The starting design is an antibody Fv set against SAUSA300_0842, a UPF0349 protein from Staphylococcus aureus. All structures and binding outcomes here are computed predictions, untested by experiment.

Target: MNPIVEFCLSNMAKGGDYVFNQLENDPDVDVLEYGCLTHCGICSAGLYALVNGDIVEGDSPEELLQNIYAHIKETWIF

Starting design: VH: QVQLVQSGAEVKKPGASVKVSCKAFGYTFTSNPIHWVRQAPGQGLEWVGWIIPKKGSPNYAQKFQGRVTMTRDTSISTAYMELSRLRSDDTAVYYCARNGSYERALDIWGQGTMVTVSS VL: DIQMTQSPSSVSASVGDRVTIACRASESVGSDVNWYQQRPGKAPQLLIYAASTLQSGVPSRFSGSGSGTDFTLTINSLQPEDFATYYCQQADVYPYTFGGGTKLEIK

Co-folded model of the target and the binder:
């Protein structure tokens, strides 16, 4: 079972698109985009994604990507 | 206009396999996950698994792990579910359903495929 | 996996009645609950997503509420076409899981 990383449209505009594109190239990770992920409070604060429903944040696109992979390594069996 | 059309009803003996198809119309097939959900006669809905068509990555409910295979052919916008080593309690209507693009919901469902497993 | 417990399992009601169906998640799912209607012999159809948002084309007599673990579907002024089975479903984490269903029958 691949880990699933989900982005909202507003996060894509804030640099989430870089992270999305990097993950899209990884065959061991699934990535999806939605118009709304129902986490609007976090959207105003910064950059985030959901990793199988868990909130993962970063201060930059590069940091978010690192934090996503760290979260997967800690919690997911490939 | 958006729809999912499934293959016809199947009758199988225990121990056989069945492969159900689900053809997508009216949207970009690779944009949305396809779920498979079954319903035994008179029973509720049971999630079997899903496939993300872009990478062909399936995810299965633990109950079906080892017996189910989900695939797709992007050239004909079609998803498949194959269930092996059939038992009588696999008798059900098998639905495919699309995960929506805006929200995490199953917004479009196929018409269902009845699979009957009997001796 | 998150378990969804739906109640009642069946209800008998008359046209014009108000009906409320409950759904409880085994752990918090935020607002990520969907409701489906299934008429006899037909595929399920999406009614409500994100706990309270009506899908396009769904009559306003349907409403949803709740967050966290407790959710309800309400049908005001029941119509003949509303006699069906209703399912809740959590969409917070994969795998998606469904409630056991509520069959709404004509009295």
């Amino acid at each position: 079972m691949n880990p699933i990383v989900e982005f909202c449209l507003s996060n894509m505009a804030k640099g989430g698109d870089y992270v999305f594109n990097q993950l899209e190239n990884d065959p061991d990770v699934d990535v999806l985009e939605y118009g709304c992920l129902t986490h609007c409070g976090i959207c105003s604060a910064g950059l985030y994604a959901l990793v199988n429903g868990d909130i993962v944040e970063g201060d930059s696109p590069e940091e978010l990507l690192q934090n996503i992979y760290a979260h997967i390594k800690e919690t997911w069996i490939f | 206009q958006v729809q999912l059309v499934q293959s016809g009803a199947e009758v199988k003996k225990p121990g056989a396999s069945v492969k159900v198809s689900c053809k997508a119309f009216g949207y970009t097939f690779t944009s949305n996950p396809i779920h498979w959900v079954r319903q035994a006669p008179g029973q509720g809905l049971e999630w079997v698994g899903w496939i993300i068509p872009k990478k062909g990555s399936p995810n299965y409910a633990q109950k079906f792990q080892g017996r189910v295979t989900m695939t797709r052919d992007t050239s004909i916008s079609t998803a498949y579910m194959e269930l092996s080593r059939l038992r009588s309690d696999d008798t059900a209507v098998y639905y495919c359903a699309r995960n929506g693009s805006y929200e995490r919901a199953l917004d479009i469902w196929g018409q269902g495929t009845m699979v009957t497993v009997s001796s | 996996d998150i378990q969804m417990t739906q109640s009642p399992s069946s209800v008998s009601a008359s046209v014009g009645d108000r009906v409320t169906i409950a759904c409880r998640a085994s752990e918090s799912v935020g607002s990520d609950v969907n409701w489906y209607q299934q008429r006899p012999g037909k595929a399920p159809q999406l009614l409500i997503y994100a706990a309270s948002t009506l899908q396009s084309g769904v009559p306003s007599r349907f409403s949803g509420s709740g967050s966290g673990t407790d959710f309800t579907l309400t049908i005001n002024s029941l119509q003949p076409e509303d006699f069906a089975t209703y399912y809740c479903q959590q969409a917070d984490v994969y795998p998606y899981t469904f409630g056991g269903g509520t069959k709404l029958e004509i009295k």

Binder residues are marked HC (heavy chain) or LC (light chain), and unmarked residues belong to the target. Numbering runs sequentially along each chain and follows no antibody scheme.

HC Pro33, HC Trp50 and HC Ile52 gather around Leu32 on a target strand, with HC Trp50 also covering Ile4. In CDR-H2, HC Lys54 forms a salt bridge with Glu24, while HC Lys55 hydrogen-bonds to the backbone of Leu23, Glu24, Asp26 and Val29. In CDR-H3, HC Asn99 hydrogen-bonds to Tyr34, HC Arg104 pairs with Glu6, and HC Tyr102 bonds backbone to backbone with the loop residues Gly35 and Cys36. LC Asp32 and LC Tyr94 add hydrogen bonds to Thr38 and Glu6, respectively.

Each variant is built on and compared with the template, the best design so far.

## Variant 1: HC E103A

HC Glu103 in CDR-H3 only grazes Tyr34. Trimming it to alanine increases predicted affinity slightly, and this variant becomes the template.

HC Ala103 brushes Tyr34 and Cys36, while HC Asn99 loses its hydrogen bond to Tyr34. The gain may come from removing a carboxylate that sits near the interface without a partner.

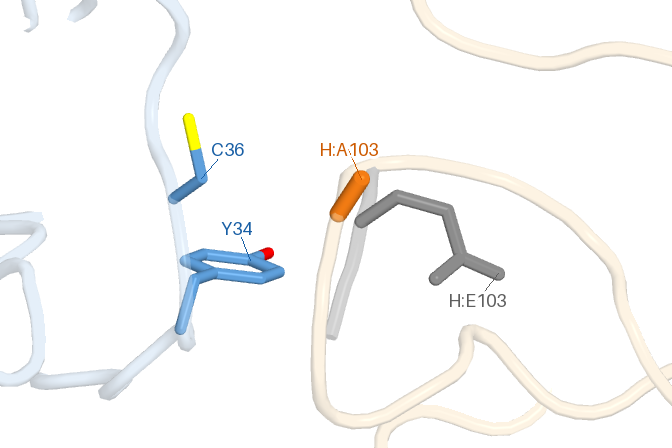
HC E103A beside Tyr34 and Cys36, with the old side chain gray, the new one orange and target residues blue. The close-ups each come from a single predicted structure, whose polar contacts are dashed; some don't hold up in repeat predictions, and the text doesn't count them.

## Variant 2: HC P53T, HC A105S, LC S31L, LC Y94M

HC Pro53 (CDR-H2), HC Ala105 (CDR-H3) and LC Ser31 (CDR-L1) make no lasting target contact, and LC Tyr94 (CDR-L3) only skims Ile4 in this template. Together, the four mutations bring a large increase in predicted affinity, and all are carried forward.

LC Leu31 now rests against Thr38, LC Met94 still skims Ile4, and HC Thr53 and HC Ser105 stay off the target. HC Asn99 regains its bond to Tyr34. Leucine suits the methyl-bearing side of a threonine, but no single mutation can be given the credit.

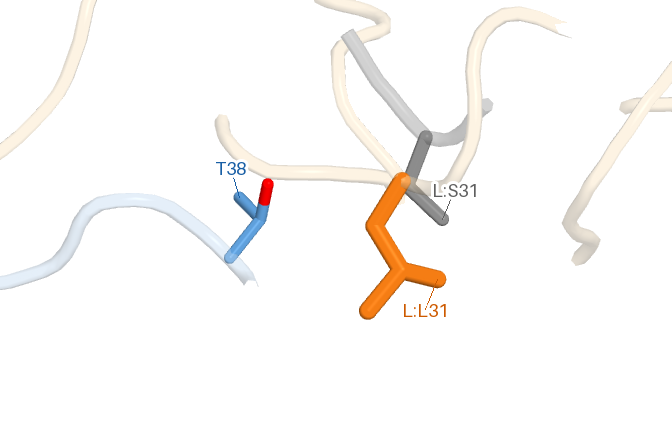
LC S31L shown with Thr38.

## Variant 3: LC A50Y

Tyrosine replaces LC Ala50, a CDR-L2 residue in faint contact with Thr38. Predicted affinity decreases, so the template stands.

LC Tyr50 hydrogen-bonds to His39 and lies against His39 and Ile42. However, HC Tyr102 trades its backbone bonds with Gly35 and Cys36 for contacts with Leu37 and Thr38, and HC Trp50 leaves Leu32. The large ring seems to win its contacts by displacing more useful ones.

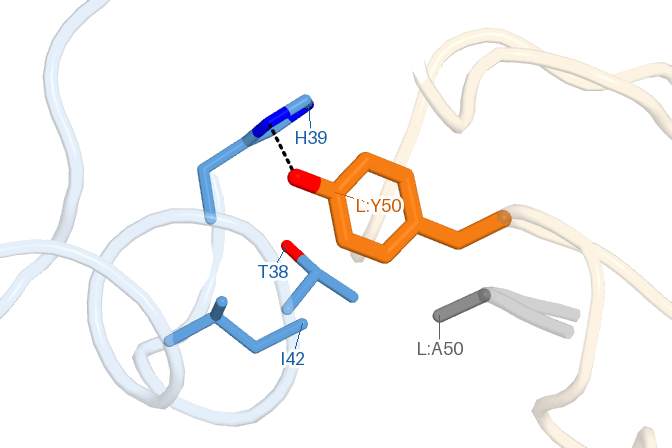
LC A50Y with Thr38, His39 and Ile42.

## Variant 4: HC N99D

HC Asn99, which hydrogen-bonds to Tyr34, becomes the similarly shaped but charged aspartate. This lowers predicted affinity and is not kept.

HC Asp99 retains the bond and also presses against Tyr34. HC Ala103 gains a backbone bond to Cys36, but HC Tyr102 loses its pairing with Gly35 and Cys36. Exchanging an amide for a carboxylate, which can only accept hydrogen bonds, may rearrange the loop unfavorably.

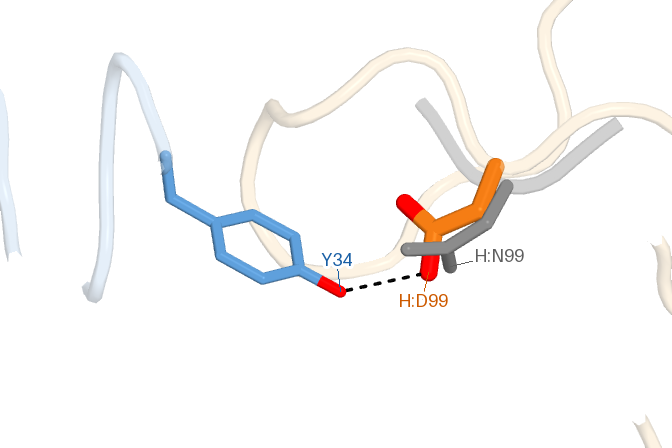
HC N99D next to Tyr34.

## Variant 5: HC S101I

HC Ser101 in CDR-H3 bonds through its backbone to that of Gly35. With isoleucine here, predicted affinity probably decreases, and serine stays.

The backbone bond survives and the larger side chain finds no partner, while the Glu24 salt bridge passes from HC Lys54 to HC Lys55. These contacts offer no clear reason for a decrease.

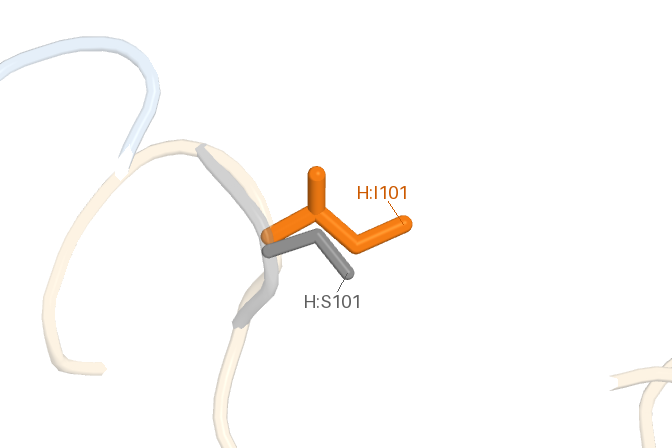
HC S101I, with no target residue near enough to draw.

## Variant 6: HC A103P

Proline takes the place of HC Ala103, which lightly touches Tyr34 and Cys36. The result is a large decrease in predicted affinity, and the template keeps alanine.

HC Pro103 sits against Glu6 and Tyr34, but HC Ser101 and HC Tyr102 lose their backbone bonds to Gly35, and HC Asn99 releases Tyr34. Proline restricts backbone angles and lacks an amide hydrogen, so it likely distorts the loop shape these bonds need.

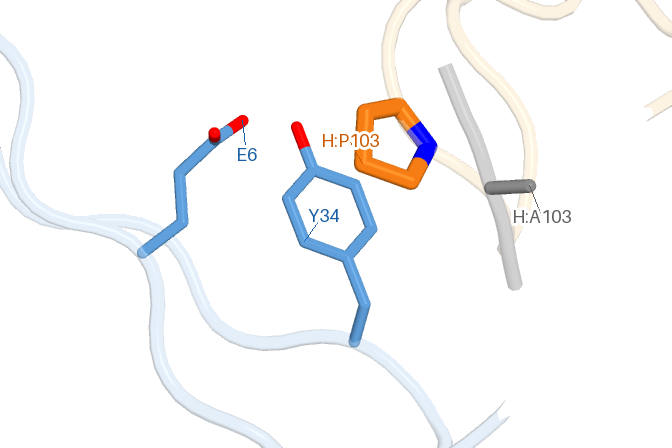
HC A103P with Glu6 and Tyr34, the old binder overlaid on the new pose.

## Variant 7: HC Y102H

HC Tyr102 lies against Gly35 and pairs with the backbone of Gly35 and Cys36. Histidine leaves predicted affinity about the same and is not adopted.

HC His102 keeps the backbone bonds but gives up the packing against Gly35. This suggests that the main chain matters more here than the identity of the ring.

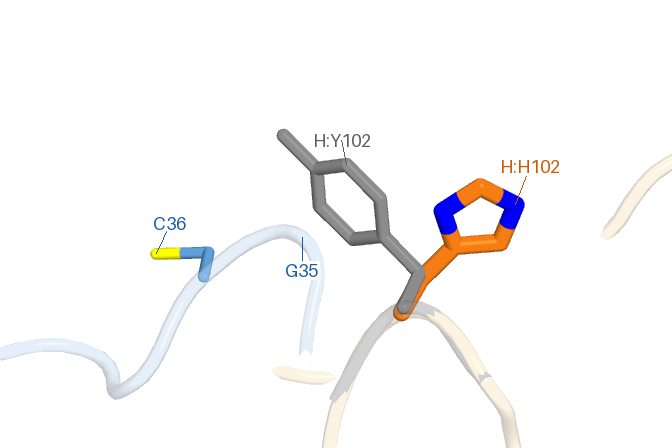
HC Y102H alongside Gly35 and Cys36.

## Variant 8: LC A50T

LC Ala50, just within reach of Thr38, becomes threonine. Predicted affinity hardly moves, and the template is unchanged.

LC Thr50 makes fuller contact with Thr38, but LC Leu31 loses its packing there and LC Asp32 its hydrogen bond. HC Tyr102 also loses its backbone bond to Gly35. Gains and losses appear to cancel.

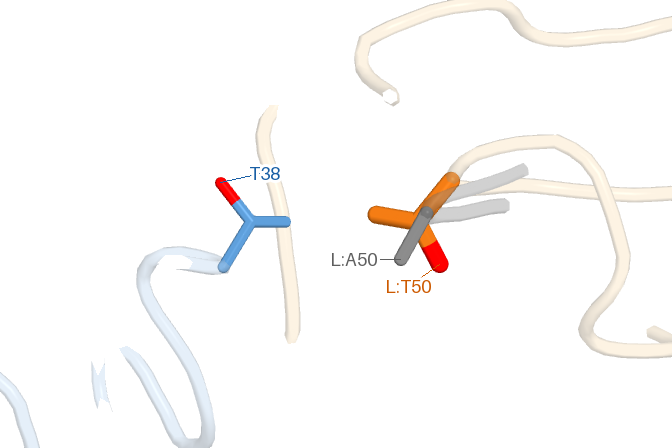
LC A50T beside Thr38.

## Variant 9: HC A103E, HC S105A, LC L31S, LC D32L

Three positions revert to their starting residues: HC Ala103, which brushes Tyr34 and Cys36, HC Ser105, which is off the target, and LC Leu31, which rests on Thr38. Leucine also replaces LC Asp32, which touches and hydrogen-bonds to Thr38. Predicted affinity falls, and the set is dropped.

LC Leu32 touches Thr38 but its side chain cannot hydrogen-bond, and LC Ser31 loses contact. HC Glu103 reaches Leu37 and bonds to Thr38, while HC Tyr102 loses its pairing with Gly35 and Cys36. Changes on either chain could account for the decrease.

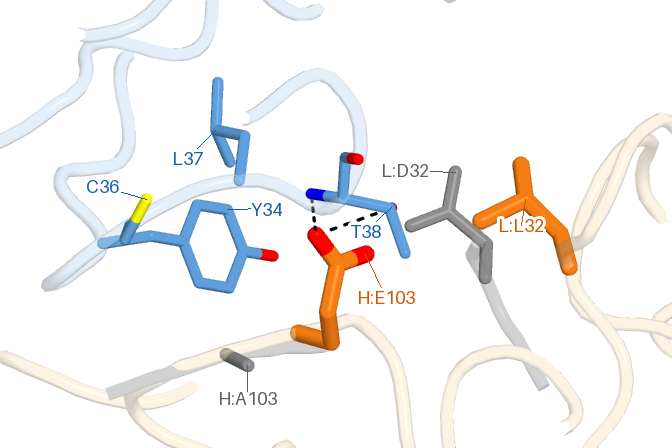
HC A103E and LC D32L with Tyr34, Cys36, Leu37 and Thr38.

## Variant 10: HC T53P, HC N99D, HC A103E, LC M94Y

Of the residues replaced, HC Thr53 has no stable contact, HC Asn99 bonds to Tyr34, HC Ala103 grazes Tyr34 and Cys36, and LC Met94 skims Ile4. Predicted affinity decreases sharply, so none of these mutations is kept.

HC Pro53 stays off the target, HC Asp99 holds Tyr34, and HC Glu103 makes only glancing contacts. LC Tyr94 settles on Ile4 as HC Ile52 leaves it. The contacts hardly explain so large a drop, though two added negative charges in CDR-H3 may be costly against an acidic target.

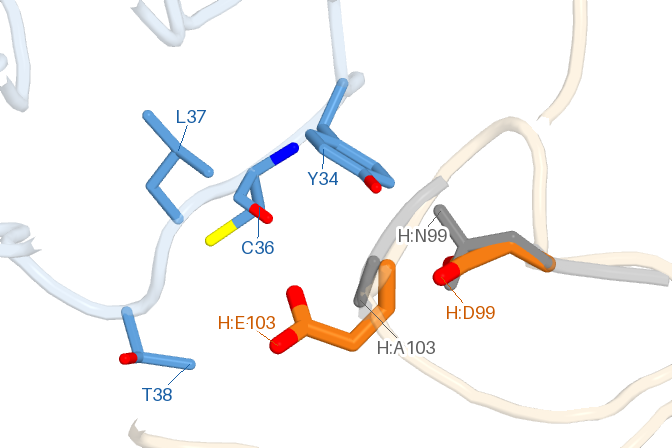
HC A103E and HC N99D with Tyr34, Cys36, Leu37 and Thr38.

## Variant 11: HC A103E

HC Ala103, in light contact with Tyr34 and Cys36, now returns to glutamate on its own. Predicted affinity decreases, and alanine remains.

HC Glu103 reaches His39, while HC Tyr102 loses its backbone bonds to Gly35 and Cys36 and LC Leu31 leaves Thr38. Together with variants 1 and 6, this suggests that the position favors a small, neutral residue with an ordinary backbone.

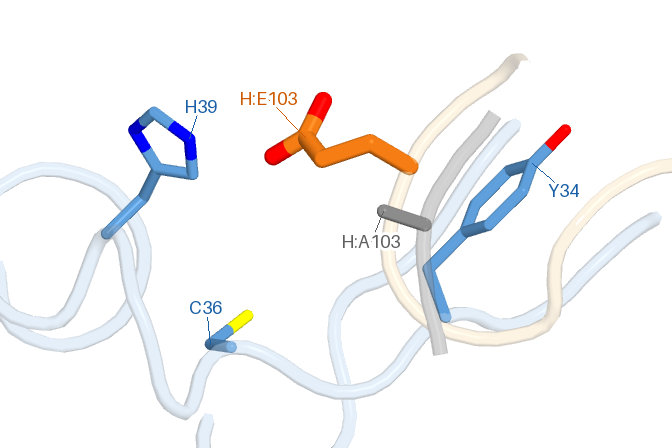
HC A103E with Tyr34, Cys36 and His39.

## Variant 12: HC L106I

HC Leu106, near the base of CDR-H3, makes no sustained contact with the target. Its isomer isoleucine increases predicted affinity, giving a new template.

HC Ile106 also stays off the target, so the contacts do not explain the gain. Branching closer to the backbone may help support the loop in its binding shape.

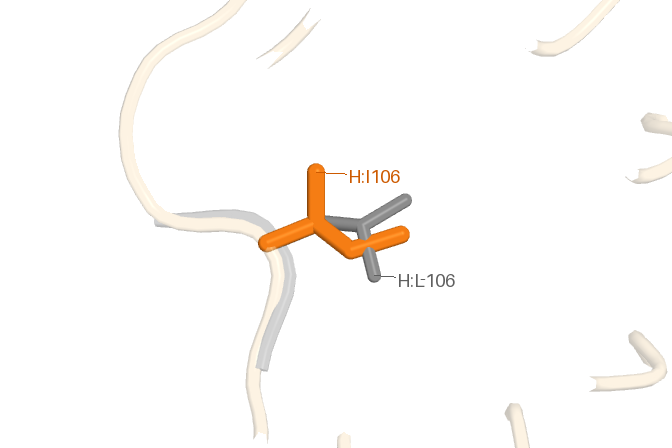
HC L106I, with no target residue close enough to show.

## Variant 13: LC M94W

LC Met94, which only skims Ile4, is enlarged to tryptophan. Predicted affinity goes down, and methionine is retained.

LC Trp94 makes firmer contact with Ile4, and nothing is lost elsewhere. The cause is unclear, although the rigid indole may fit less easily than flexible methionine.

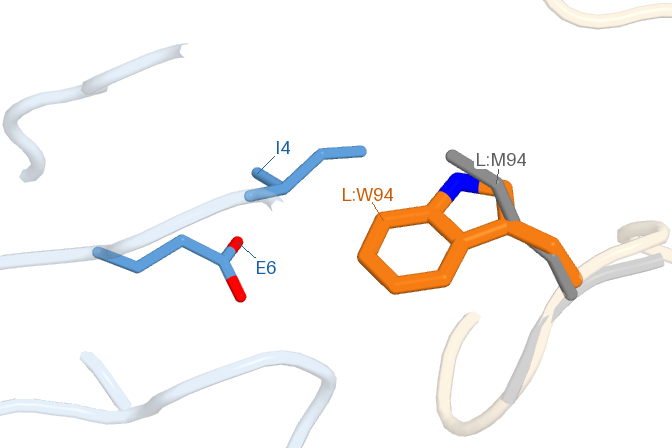
LC M94W near Ile4 and Glu6.

## Variant 14: HC P33F

HC Pro33 in CDR-H1 sits against Leu32. Substituting phenylalanine causes a large decrease in predicted affinity, and the template keeps proline.

The variant cannot be placed reliably on the target, so its contacts are unknown. A bulky ring plausibly overfills the space beside Leu32, and losing proline may also loosen the loop.

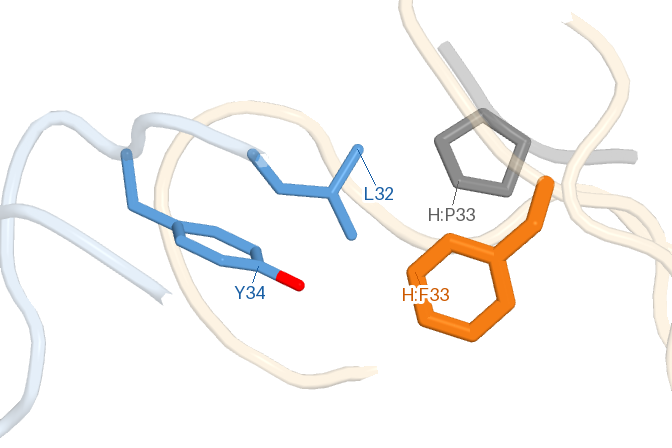
HC P33F with Leu32 and Tyr34.

## Variant 15: HC S57T

HC Ser57 in CDR-H2 hydrogen-bonds to Asp30, and threonine adds a methyl group to it. Predicted affinity is essentially unchanged, so serine stays.

HC Thr57 preserves the bond and also leans on Asn2 and Asp30. The shared hydroxyl probably does the useful work, with the extra packing adding little.

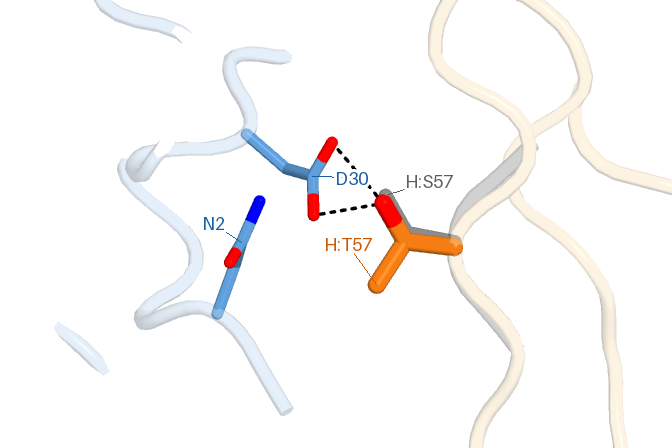
HC S57T beside Asn2 and Asp30.

## Variant 16: LC A50Y

Tyrosine again replaces LC Ala50 at the edge of Thr38, now in the template carrying HC Ile106. Predicted affinity decreases, and the mutation is discarded.

LC Tyr50 lies along His39, Cys40 and Gly41 and bonds to the Gly41 backbone. HC Tyr102 loses its pairing with Gly35 and Cys36, and HC Arg104 comes off Tyr34. As in variant 3, the ring seems to reach its partners at the expense of CDR-H3.

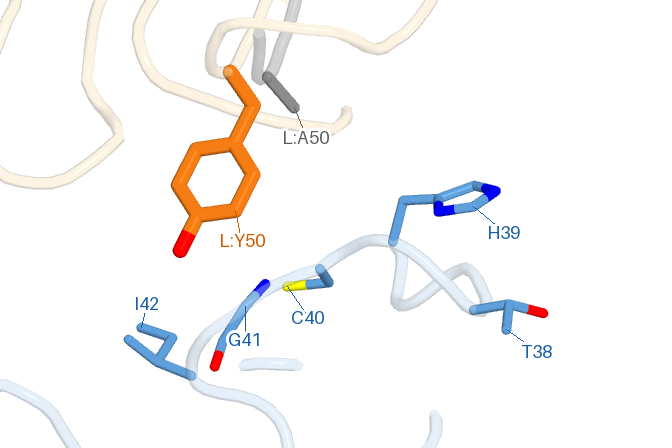
LC A50Y with Thr38, His39, Cys40, Gly41 and Ile42.

## The resulting design

The best design is variant 12, which carries HC P53T, HC E103A, HC A105S, HC L106I, LC S31L and LC Y94M. Its predicted affinity is far higher than that of the starting design, and its interface is modelled with moderate confidence.

Final design: VH: QVQLVQSGAEVKKPGASVKVSCKAFGYTFTSNPIHWVRQAPGQGLEWVGWIITKKGSPNYAQKFQGRVTMTRDTSISTAYMELSRLRSDDTAVYYCARNGSYARSIDIWGQGTMVTVSS VL: DIQMTQSPSSVSASVGDRVTIACRASESVGLDVNWYQQRPGKAPQLLIYAASTLQSGVPSRFSGSGSGTDFTLTINSLQPEDFATYYCQQADVMPYTFGGGTKLEIK

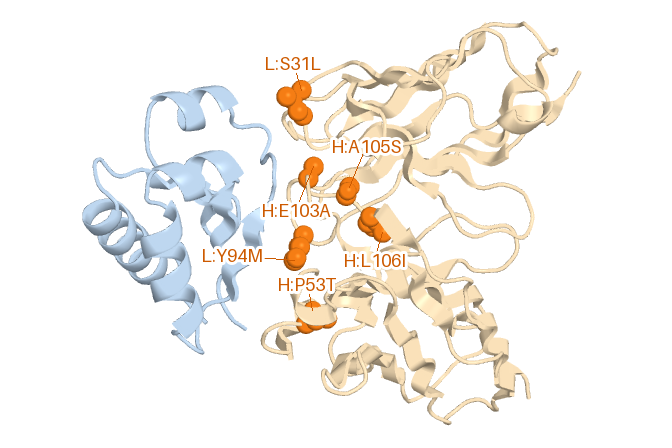
The whole final complex, with the target pale blue, the binder pale orange and side chains that differ from the start as orange spheres.

The predictions favor a binder whose CDR-H3 backbone, at HC positions 101 and 102, pairs with Gly35 and Cys36. Every variant in which HC Tyr102 loses this pairing entirely has lower predicted affinity. Tyrosine or histidine serves at HC 102, and the preferred neighbors are a neutral amide at HC 99, probably serine at HC 101, alanine at HC 103 and isoleucine at HC 106.

Around this loop, the models favor compact HC Pro33 against Leu32, a small hydroxyl side chain at HC 57 for Asp30, and a small residue at LC 50. The best design also covers Leu32 and Ile4 with hydrophobic HC Trp50 and HC Ile52, meets the Glu24 region and Glu6 with positive HC Lys54, HC Lys55 and HC Arg104, and holds Thr38 with LC Leu31 and LC Asp32, though none of these is tested alone.

The predictions disfavor acidic residues at HC 99 and HC 103, proline at HC 103, and the bulky rings of phenylalanine at HC 33, tyrosine at LC 50 and tryptophan at LC 94. Several of these add local contacts yet lower predicted affinity, so a new contact must be weighed against what it disturbs.